Side-chain changes in a minibinder against a ubiquitin-like domain

The target was a ubiquitin-like domain-containing protein from Euteleosteomorpha, or possibly one domain of it.

Target sequence: MGKIYQVLVNGLKGQRITVDLCNTEEQMQKMTVLQLKEKISERLPDTAGLENIRLIFTDKALDGETTLLSSYGIQHMSVIQMVIKVPGGLLS

Starting binder sequence: SRRRQRMIRRYIDLEKELIENTRKRVERAEAEKELEEYRSFLRIFLAFAEEALEAFKRAGASRELIRMQEENIRMLRRILRRVERKIRRARQ

Predicted starting complex, target first:
């Protein structure tokens, strides 16, 4: 297996980056939204405070951090968008 | 409280920056598939912005902050209309 599973991420400041996720299908099927956020944080360090961002794929918000990426239909070279999350204190 | 108003203002300012960066991406986009992805994203982003407006009202945001969030929503709607026009053009 020479394939690296990747996604494209459109960042908050207009940047687009390729994020390496894993190198096996088994790993890809087990990857969660939280793990994706962690990998994005590694590539975009100015997104520190990932509790302040939401990720979007197609017409779906990736709000369940323990939810598998595959359950949203995310696959190799999917495009992920970032938006800003309303601070939790304001939602109460 | 002044702290709450500052938090709301910071969110609105950051949201505005993301909207402008999104507008620039949409302006450069020409491929139908890319434009369709921006349309899906903008629909969700608009829904989030409207949700934020309601949260700000419940949190007692000042009239100025409410007007600023409403302007962000109007900007998103304009961009969405632009994407829809570009999609129609791309299909011809």
């Amino acid at each position: 297996m020479g394939k690296i599973y990747q996604v494209l991420v459109n960042g908050l400041k207009g940047q687009r980056i390729t994020v390496d996720l894993c190198n096996t299908e088994e790993q890809m099927q087990k990857m969660t939204v939280l793990q994706l956020k962690e990998k994005i944080s590694e590539r975009l360090p100015d997104t520190a405070g990932l509790e302040n961002i939401r990720l979007i794929f197609t017409d779906k918000a990736l709000d369940g951090e323990t939810t598998l990426l595959s359950s949203y239909g995310i696959q190799h070279m999917s495009v992920i968008q970032m938006v800003i999350k309303v601070p939790g204190g304001l939602l109460s | 409280s002044r702290r709450r108003q500052r938090m709301i203002r910071r969110y609105i300012d950051l949201e505005k920056e993301l909207i402008e960066n999104t507008r620039k991406r949409v302006e450069r986009a020409e491929a139908e598939k890319e434009l369709e992805e921006y349309r899906s994203f903008l629909r969700i982003f608009l829904a989030f912005a409207e949700e934020a407006l309601e949260a700000f009202k419940r949190a007692g945001a000042s009239r100025e902050l409410i007007r600023m969030q409403e302007e962000n929503i109007r900007m998103l709607r304009r961009i969405l209309r632009r994407v829809e026009r570009k999609i129609r053009r791309a299909r011809q």

Every structure and binding outcome here was computed, and none was measured by experiment.

The first mutant carried L18Y in helix 1 of the binder, where leucine had rested against the target's L12 and V83. For binding, the change was predicted to be unfavorable, so the starting design remained the incumbent, the best design so far. Tyrosine kept both contacts and also reached the target's M82, hydrogen-bonding to its backbone. Fitting a larger, more polar side chain into this hydrophobic patch may have cost more than the bond returned.

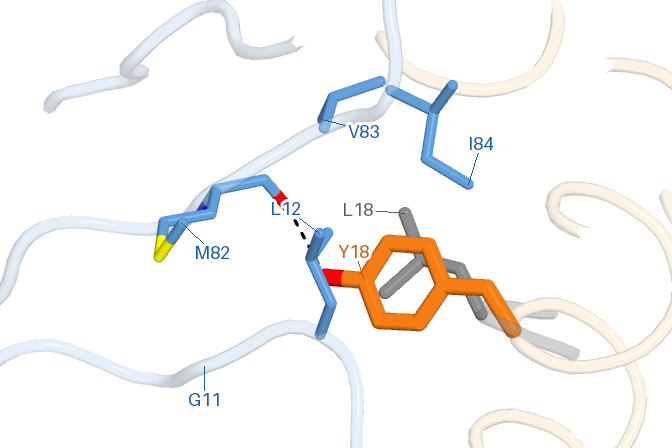
L18Y beside target residues L12, M82 and V83, with the old side chain in gray, the new one in orange and the target's residues in blue. Dashes in these pictures mark polar contacts in a single prediction; the text goes by what most predictions agree on, which may be fewer bonds.

R25M replaced a helix 1 arginine that lay against the target's N10 and G14 and hydrogen-bonded to the backbone of its G11. Applied to the incumbent, the change was computed to be neutral for binding and was not kept. Methionine only grazed the target's G14, which suggested that the arginine's contacts were worth little in this arrangement.

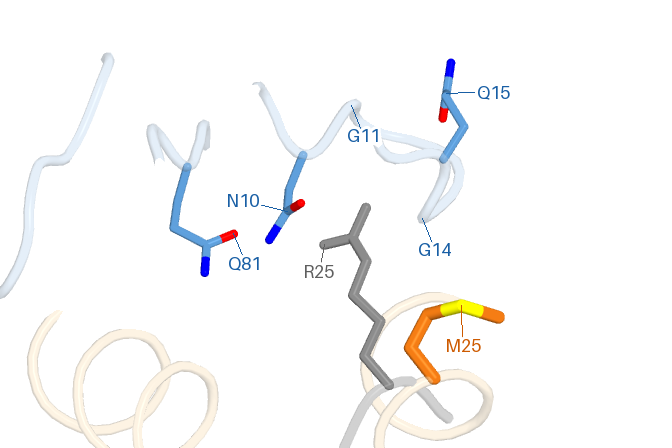
R25M near target residues N10, G11 and G14.

E17D shortened a helix 1 glutamate that just brushed the target's K13. Set against the incumbent, the mutant was modelled as an equivalent binder and was set aside. Aspartate made no lasting contact with the target, but it preserved the charge, and there was probably little to lose.

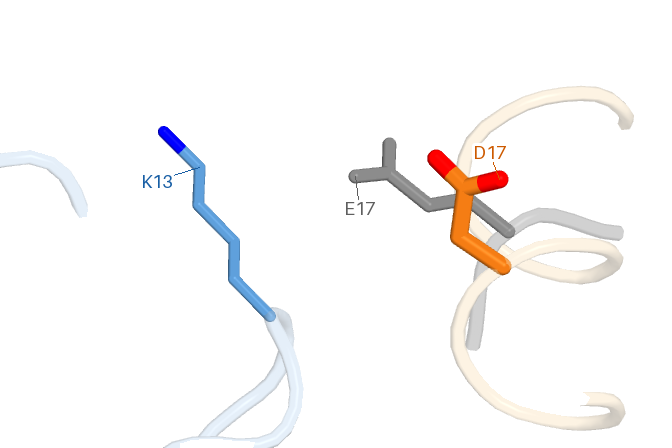
E17D near target residue K13.

R4L and R25Y were made together in helix 1. R4 had leaned on the target's L90, while R25 met its N10, G11 and G14. In silico, affinity declined relative to the incumbent, and the pair was dropped. Leucine scarcely reached the target's L90, which now touched the binder's A55, and tyrosine traded the arginine's contacts for a hydrogen bond to the backbone of target G14. Poorer packing at either site could have been responsible.

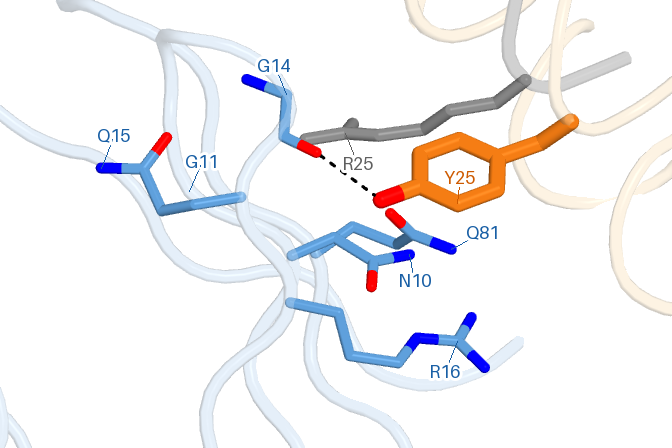
R25Y near target residues N10, G11, G14 and R16.

R4W put a large aromatic ring in place of the arginine lying on the target's L90. The affinity prediction showed no real departure from the incumbent, so R4 stayed. Tryptophan covered the target's G89 and L90, and the binder's A55 also met that leucine. These residues belong to the target's glycine-rich tail, where flexibility may limit the value of extra packing.

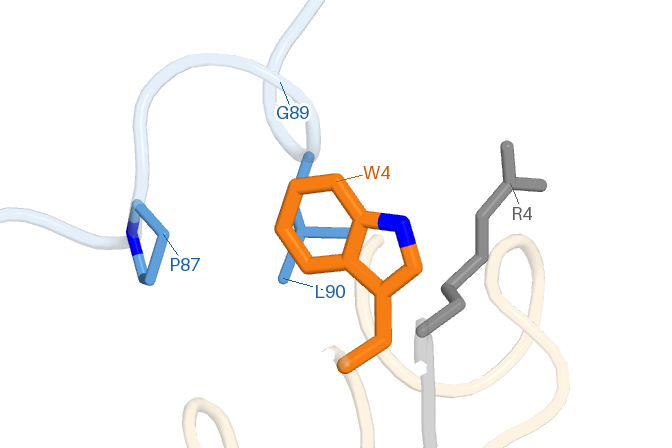
R4W beside target residues P87, G89 and L90.

S40G and A55E were combined in helix 2, where serine had sat against the target's T58 and alanine had skimmed its L90 and L91. With both changes, the binder was expected to bind more tightly, and this mutant became the incumbent. Glycine made only faint contact with the target's T58 and D59, while glutamate settled against its V86. The binder's R4, M7 and Y11 gained contacts along the target's tail, although its F48 lost touch with target I56. A better-seated tail was a plausible cause, but neither change could be credited alone.

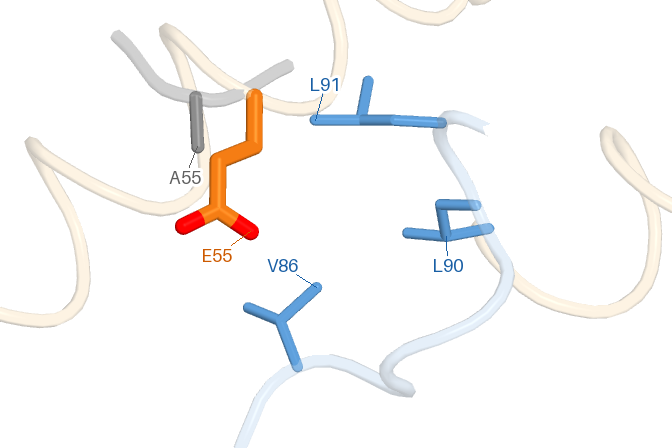
A55E beside target residues V86, L90 and L91.

F48Y added a hydroxyl to a helix 2 ring that lay against the target's R54 and V83. Its predicted effect on binding was favorable, and it was carried forward. Tyrosine touched the same residues, so the contacts did not explain the gain. Possibly a polar tip suited a site where the target's hydrophobic surface meets charged side chains.

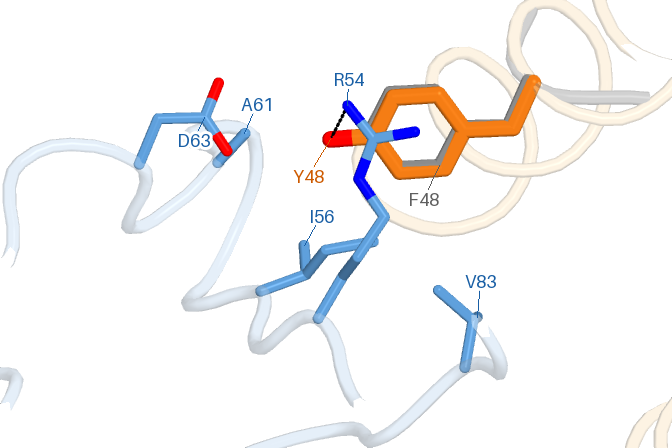
F48Y near target residues R54, D63 and V83.

The next mutant combined R25K and F41H. In the incumbent, R25 touched the target's N10, bonded to its G14 backbone and lay near its similarly charged R16. F41, in helix 2, covered the target's strand residues I56, Q81 and V83 and shared a backbone hydrogen bond with its T58. Applied to the incumbent, the pair strongly disfavored binding in the model and was rejected. Lysine kept the bond to target G14, and histidine retained most of the phenylalanine's partners but lost target V83. A smaller, more polar ring probably covered the hydrophobic strands less well, though the two changes were not separated.

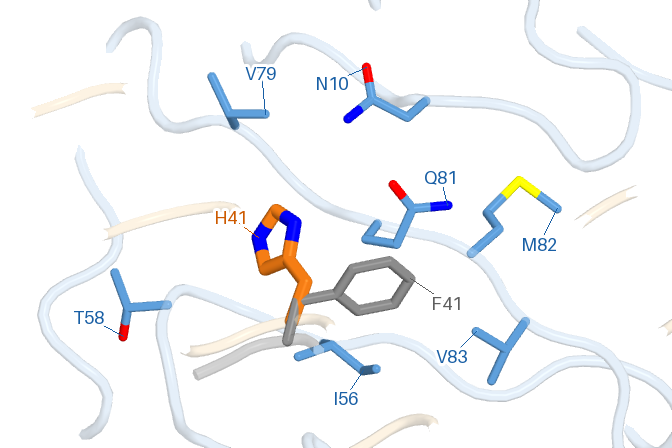
F41H among target residues I56, T58, Q81 and V83.

F41Q, made alone, replaced the same ring over the target's I56, Q81 and V83. Compared with the incumbent, the mutant was a weaker binder by prediction, and F41 was retained. Glutamine reached the target's I56 and Q81 but, like histidine, missed its V83, and contacts along the tail also shifted. This supported the inference that the site needed a large nonpolar side chain.

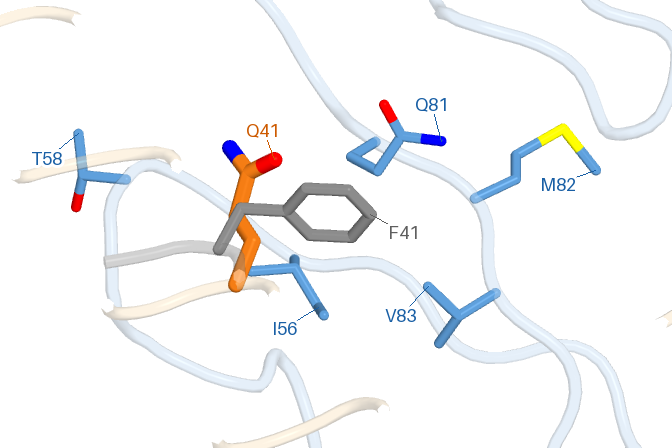
F41Q among target residues I56, Q81 and V83.

R58A trimmed a helix 2 arginine that had only glancing contact with the target's L91. Computed affinity was on par with the incumbent, which stayed in place. Alanine touched that leucine just as lightly, so neither the length nor the charge of arginine seemed to matter.

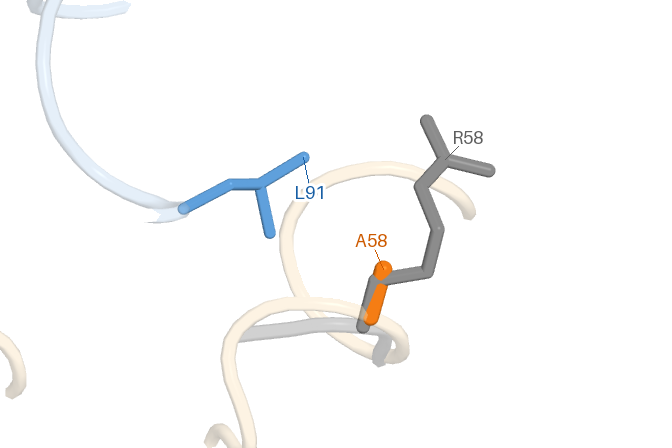
R58A near target residue L91.

R58V placed a branched hydrophobic residue at the same position, on the fringe of the target's L91. Predicted affinity again showed no clear difference from the incumbent, and the change was not adopted. Valine did pack against the leucine, but a contact so near the end of the target chain probably added little.

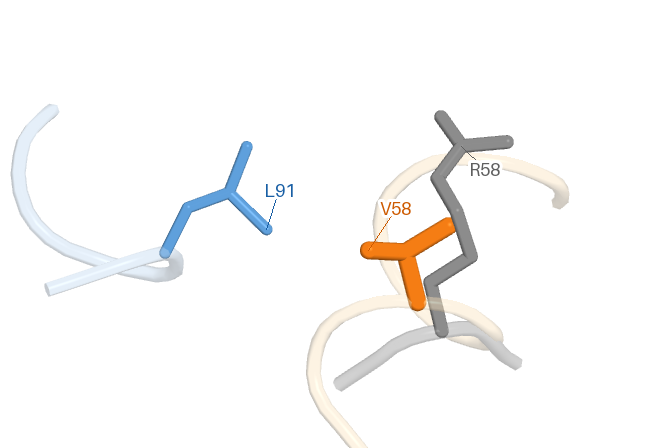
R58V near target residue L91.

Y38D exchanged a helix 2 tyrosine, in marginal contact with the target's N10, R16 and Q81, for a small acidic residue. With this change, tighter binding was expected, and the mutant became the incumbent. Aspartate itself only grazed the target's Q81. However, the binder's R25 now hydrogen-bonded to that glutamine and its Y11 to target N52, while some tail contacts were lost. Removing the ring may have let R25 reposition, and a negative charge may have suited the neighborhood of the target's R16.

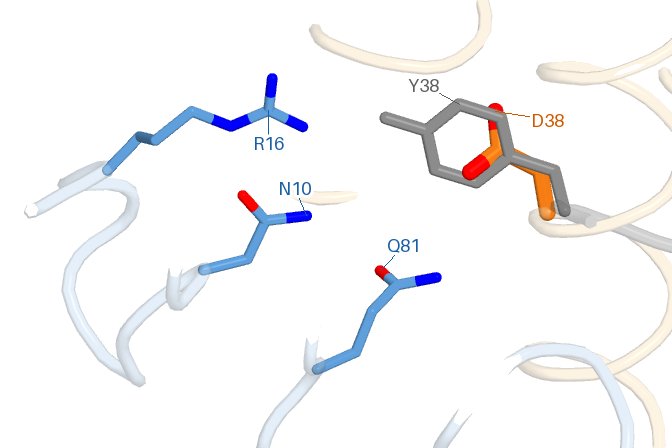
Y38D near target residues N10, R16 and Q81.

N21Q and F41L were then paired. N21, in helix 1, had hydrogen-bonded to the backbone of the target's L12 and K13 and touched its G14, while F41 spanned the target's I56, Q81, M82 and V83. The predicted effect was strongly unfavorable, and neither change was kept. Glutamine lost the backbone bonds, leucine lost target M82 and V83, and the binder's L18 came away from target L12. The longer amide probably fitted the loop poorly and the smaller hydrophobe left the strands less covered, but their shares of the loss were unknown.

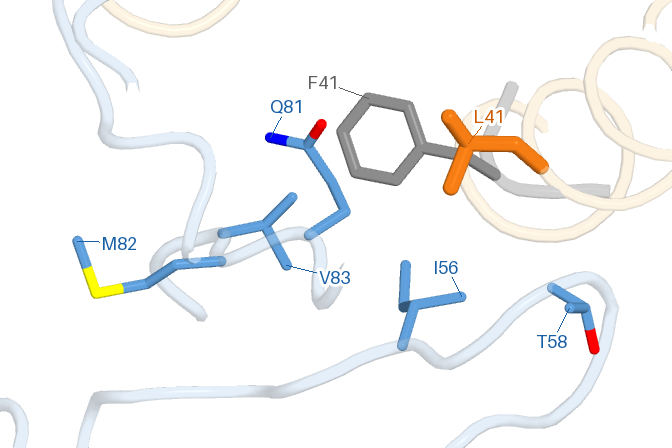
F41L among target residues I56, Q81, M82 and V83.

R25L removed the arginine that now hydrogen-bonded to the target's Q81. Applied to the incumbent, it was computed to disfavor binding and was discarded. Leucine touched the target's N10 but could not replace the bond, and the binder's F41 lost contact with target M82. Since methionine had been tolerated earlier, R25 may have become valuable only once it had this new partner.

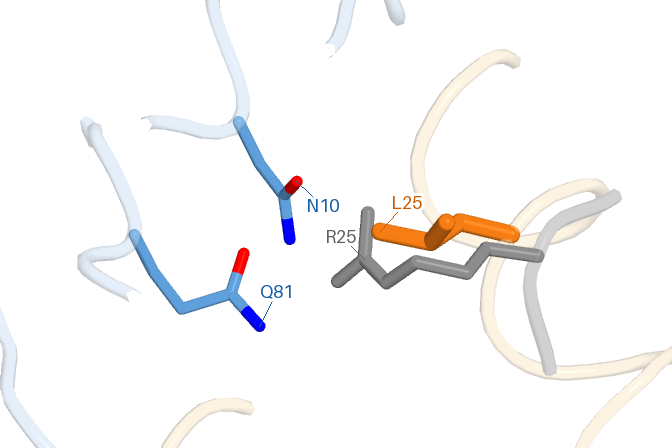
R25L near target residues N10 and Q81.

R25N offered a short polar side chain in place of the arginine bonded to target Q81. Set against the incumbent, this mutant was modelled as a weaker binder, so R25 stayed. Asparagine held no stable contact with the target, and the binder's Y11 lost its hold on target N52. Polarity apparently was not enough without the reach of arginine.

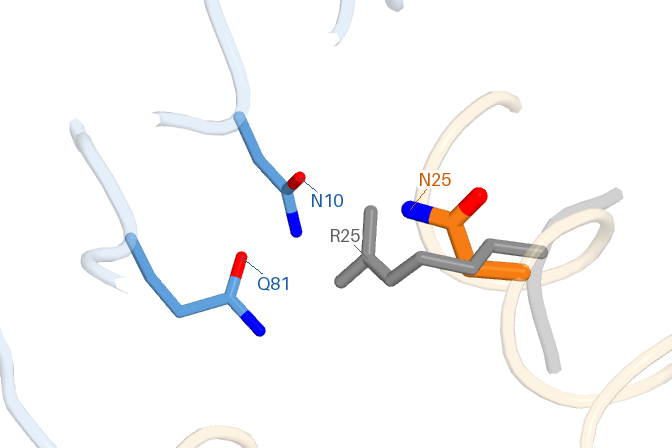
R25N near target residues N10 and Q81.

Y48Q replaced the tyrosine lying against the target's R54, V83 and K85. In silico, affinity was about level with the incumbent, which kept Y48. Glutamine hydrogen-bonded to the target's R54 and to the backbone of its I84, and the binder's Y11 exchanged its bond to target N52 for one to that same backbone. Polar interactions seemed able to compensate for the ring, consistent with the earlier preference for tyrosine over phenylalanine.

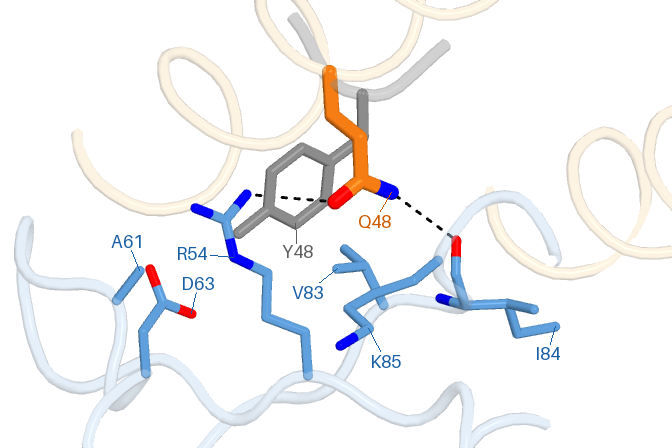
Y48Q among target residues R54, V83, I84 and K85.

I44D put a carboxylate in helix 2 where isoleucine had nestled against the target's I56, D59 and K60. With this change, the binder was expected to bind far less tightly, and it was rejected. Aspartate still touched the target's I56 and D59 but lost its K60. The likely penalty came from burying a charge against a hydrophobic residue and next to another acid.

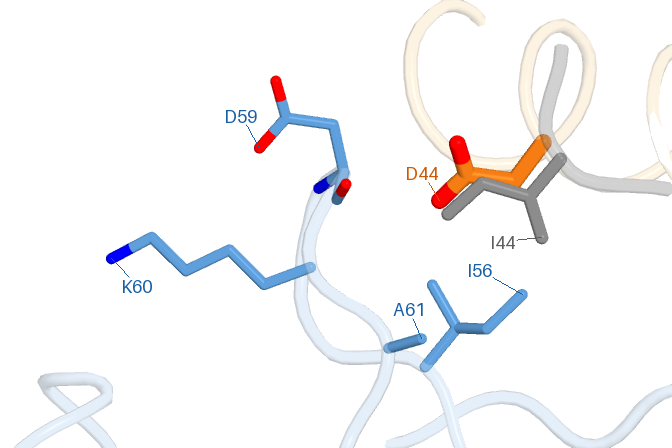
I44D beside target residues I56, D59 and K60.

A59M lengthened a helix 2 alanine that touched the target's L91. It had no appreciable effect on predicted binding and was not carried forward. Methionine lay on the target's L90 instead, and exchanging one tail leucine for its neighbor probably offered little.

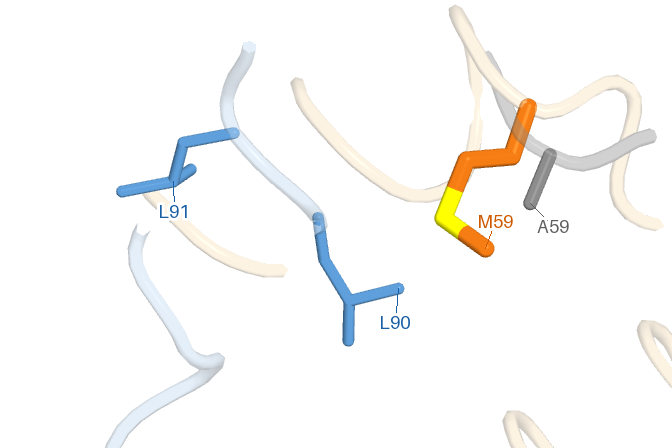
A59M beside target residues L90 and L91.

The best design overall was thus the incumbent carrying Y38D, S40G, F48Y and A55E. Its predicted binding was far better than that of the starting design, and its interface was modelled with confidence.

Final binder sequence: SRRRQRMIRRYIDLEKELIENTRKRVERAEAEKELEEDRGFLRIFLAYAEEALEEFKRAGASRELIRMQEENIRMLRRILRRVERKIRRARQ

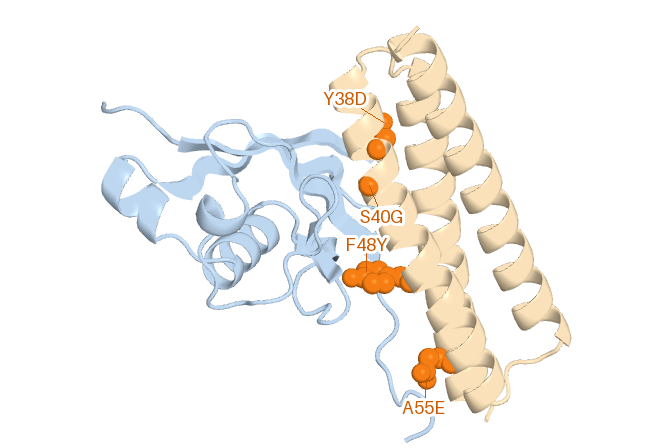
The whole final complex, with the target in pale blue, the binder in pale orange and the side chains that differ from the start as orange spheres.

For this target, the predictions favored a binder that covered the hydrophobic strand surface around the target's I56 and V83. The clearest preferences were for phenylalanine at binder position 41, a nonpolar residue such as isoleucine at 44, and leucine over tyrosine at 18. The binder's Y11, L14 and F45 extended this packing but were never varied. Around that core, the favored binder residues were polar: a small acid at 38, an arginine at 25 able to reach target Q81, and tyrosine or glutamine at 48. Asparagine at 21, glycine at 40 and glutamate at 55 were supported only by paired changes.

Single changes at binder positions 4, 17, 58 and 59 made little predicted difference. The predictions argued against an acid at 44, smaller or more polar residues at 41, and shorter side chains at 25 once its bond to the target's Q81 had formed.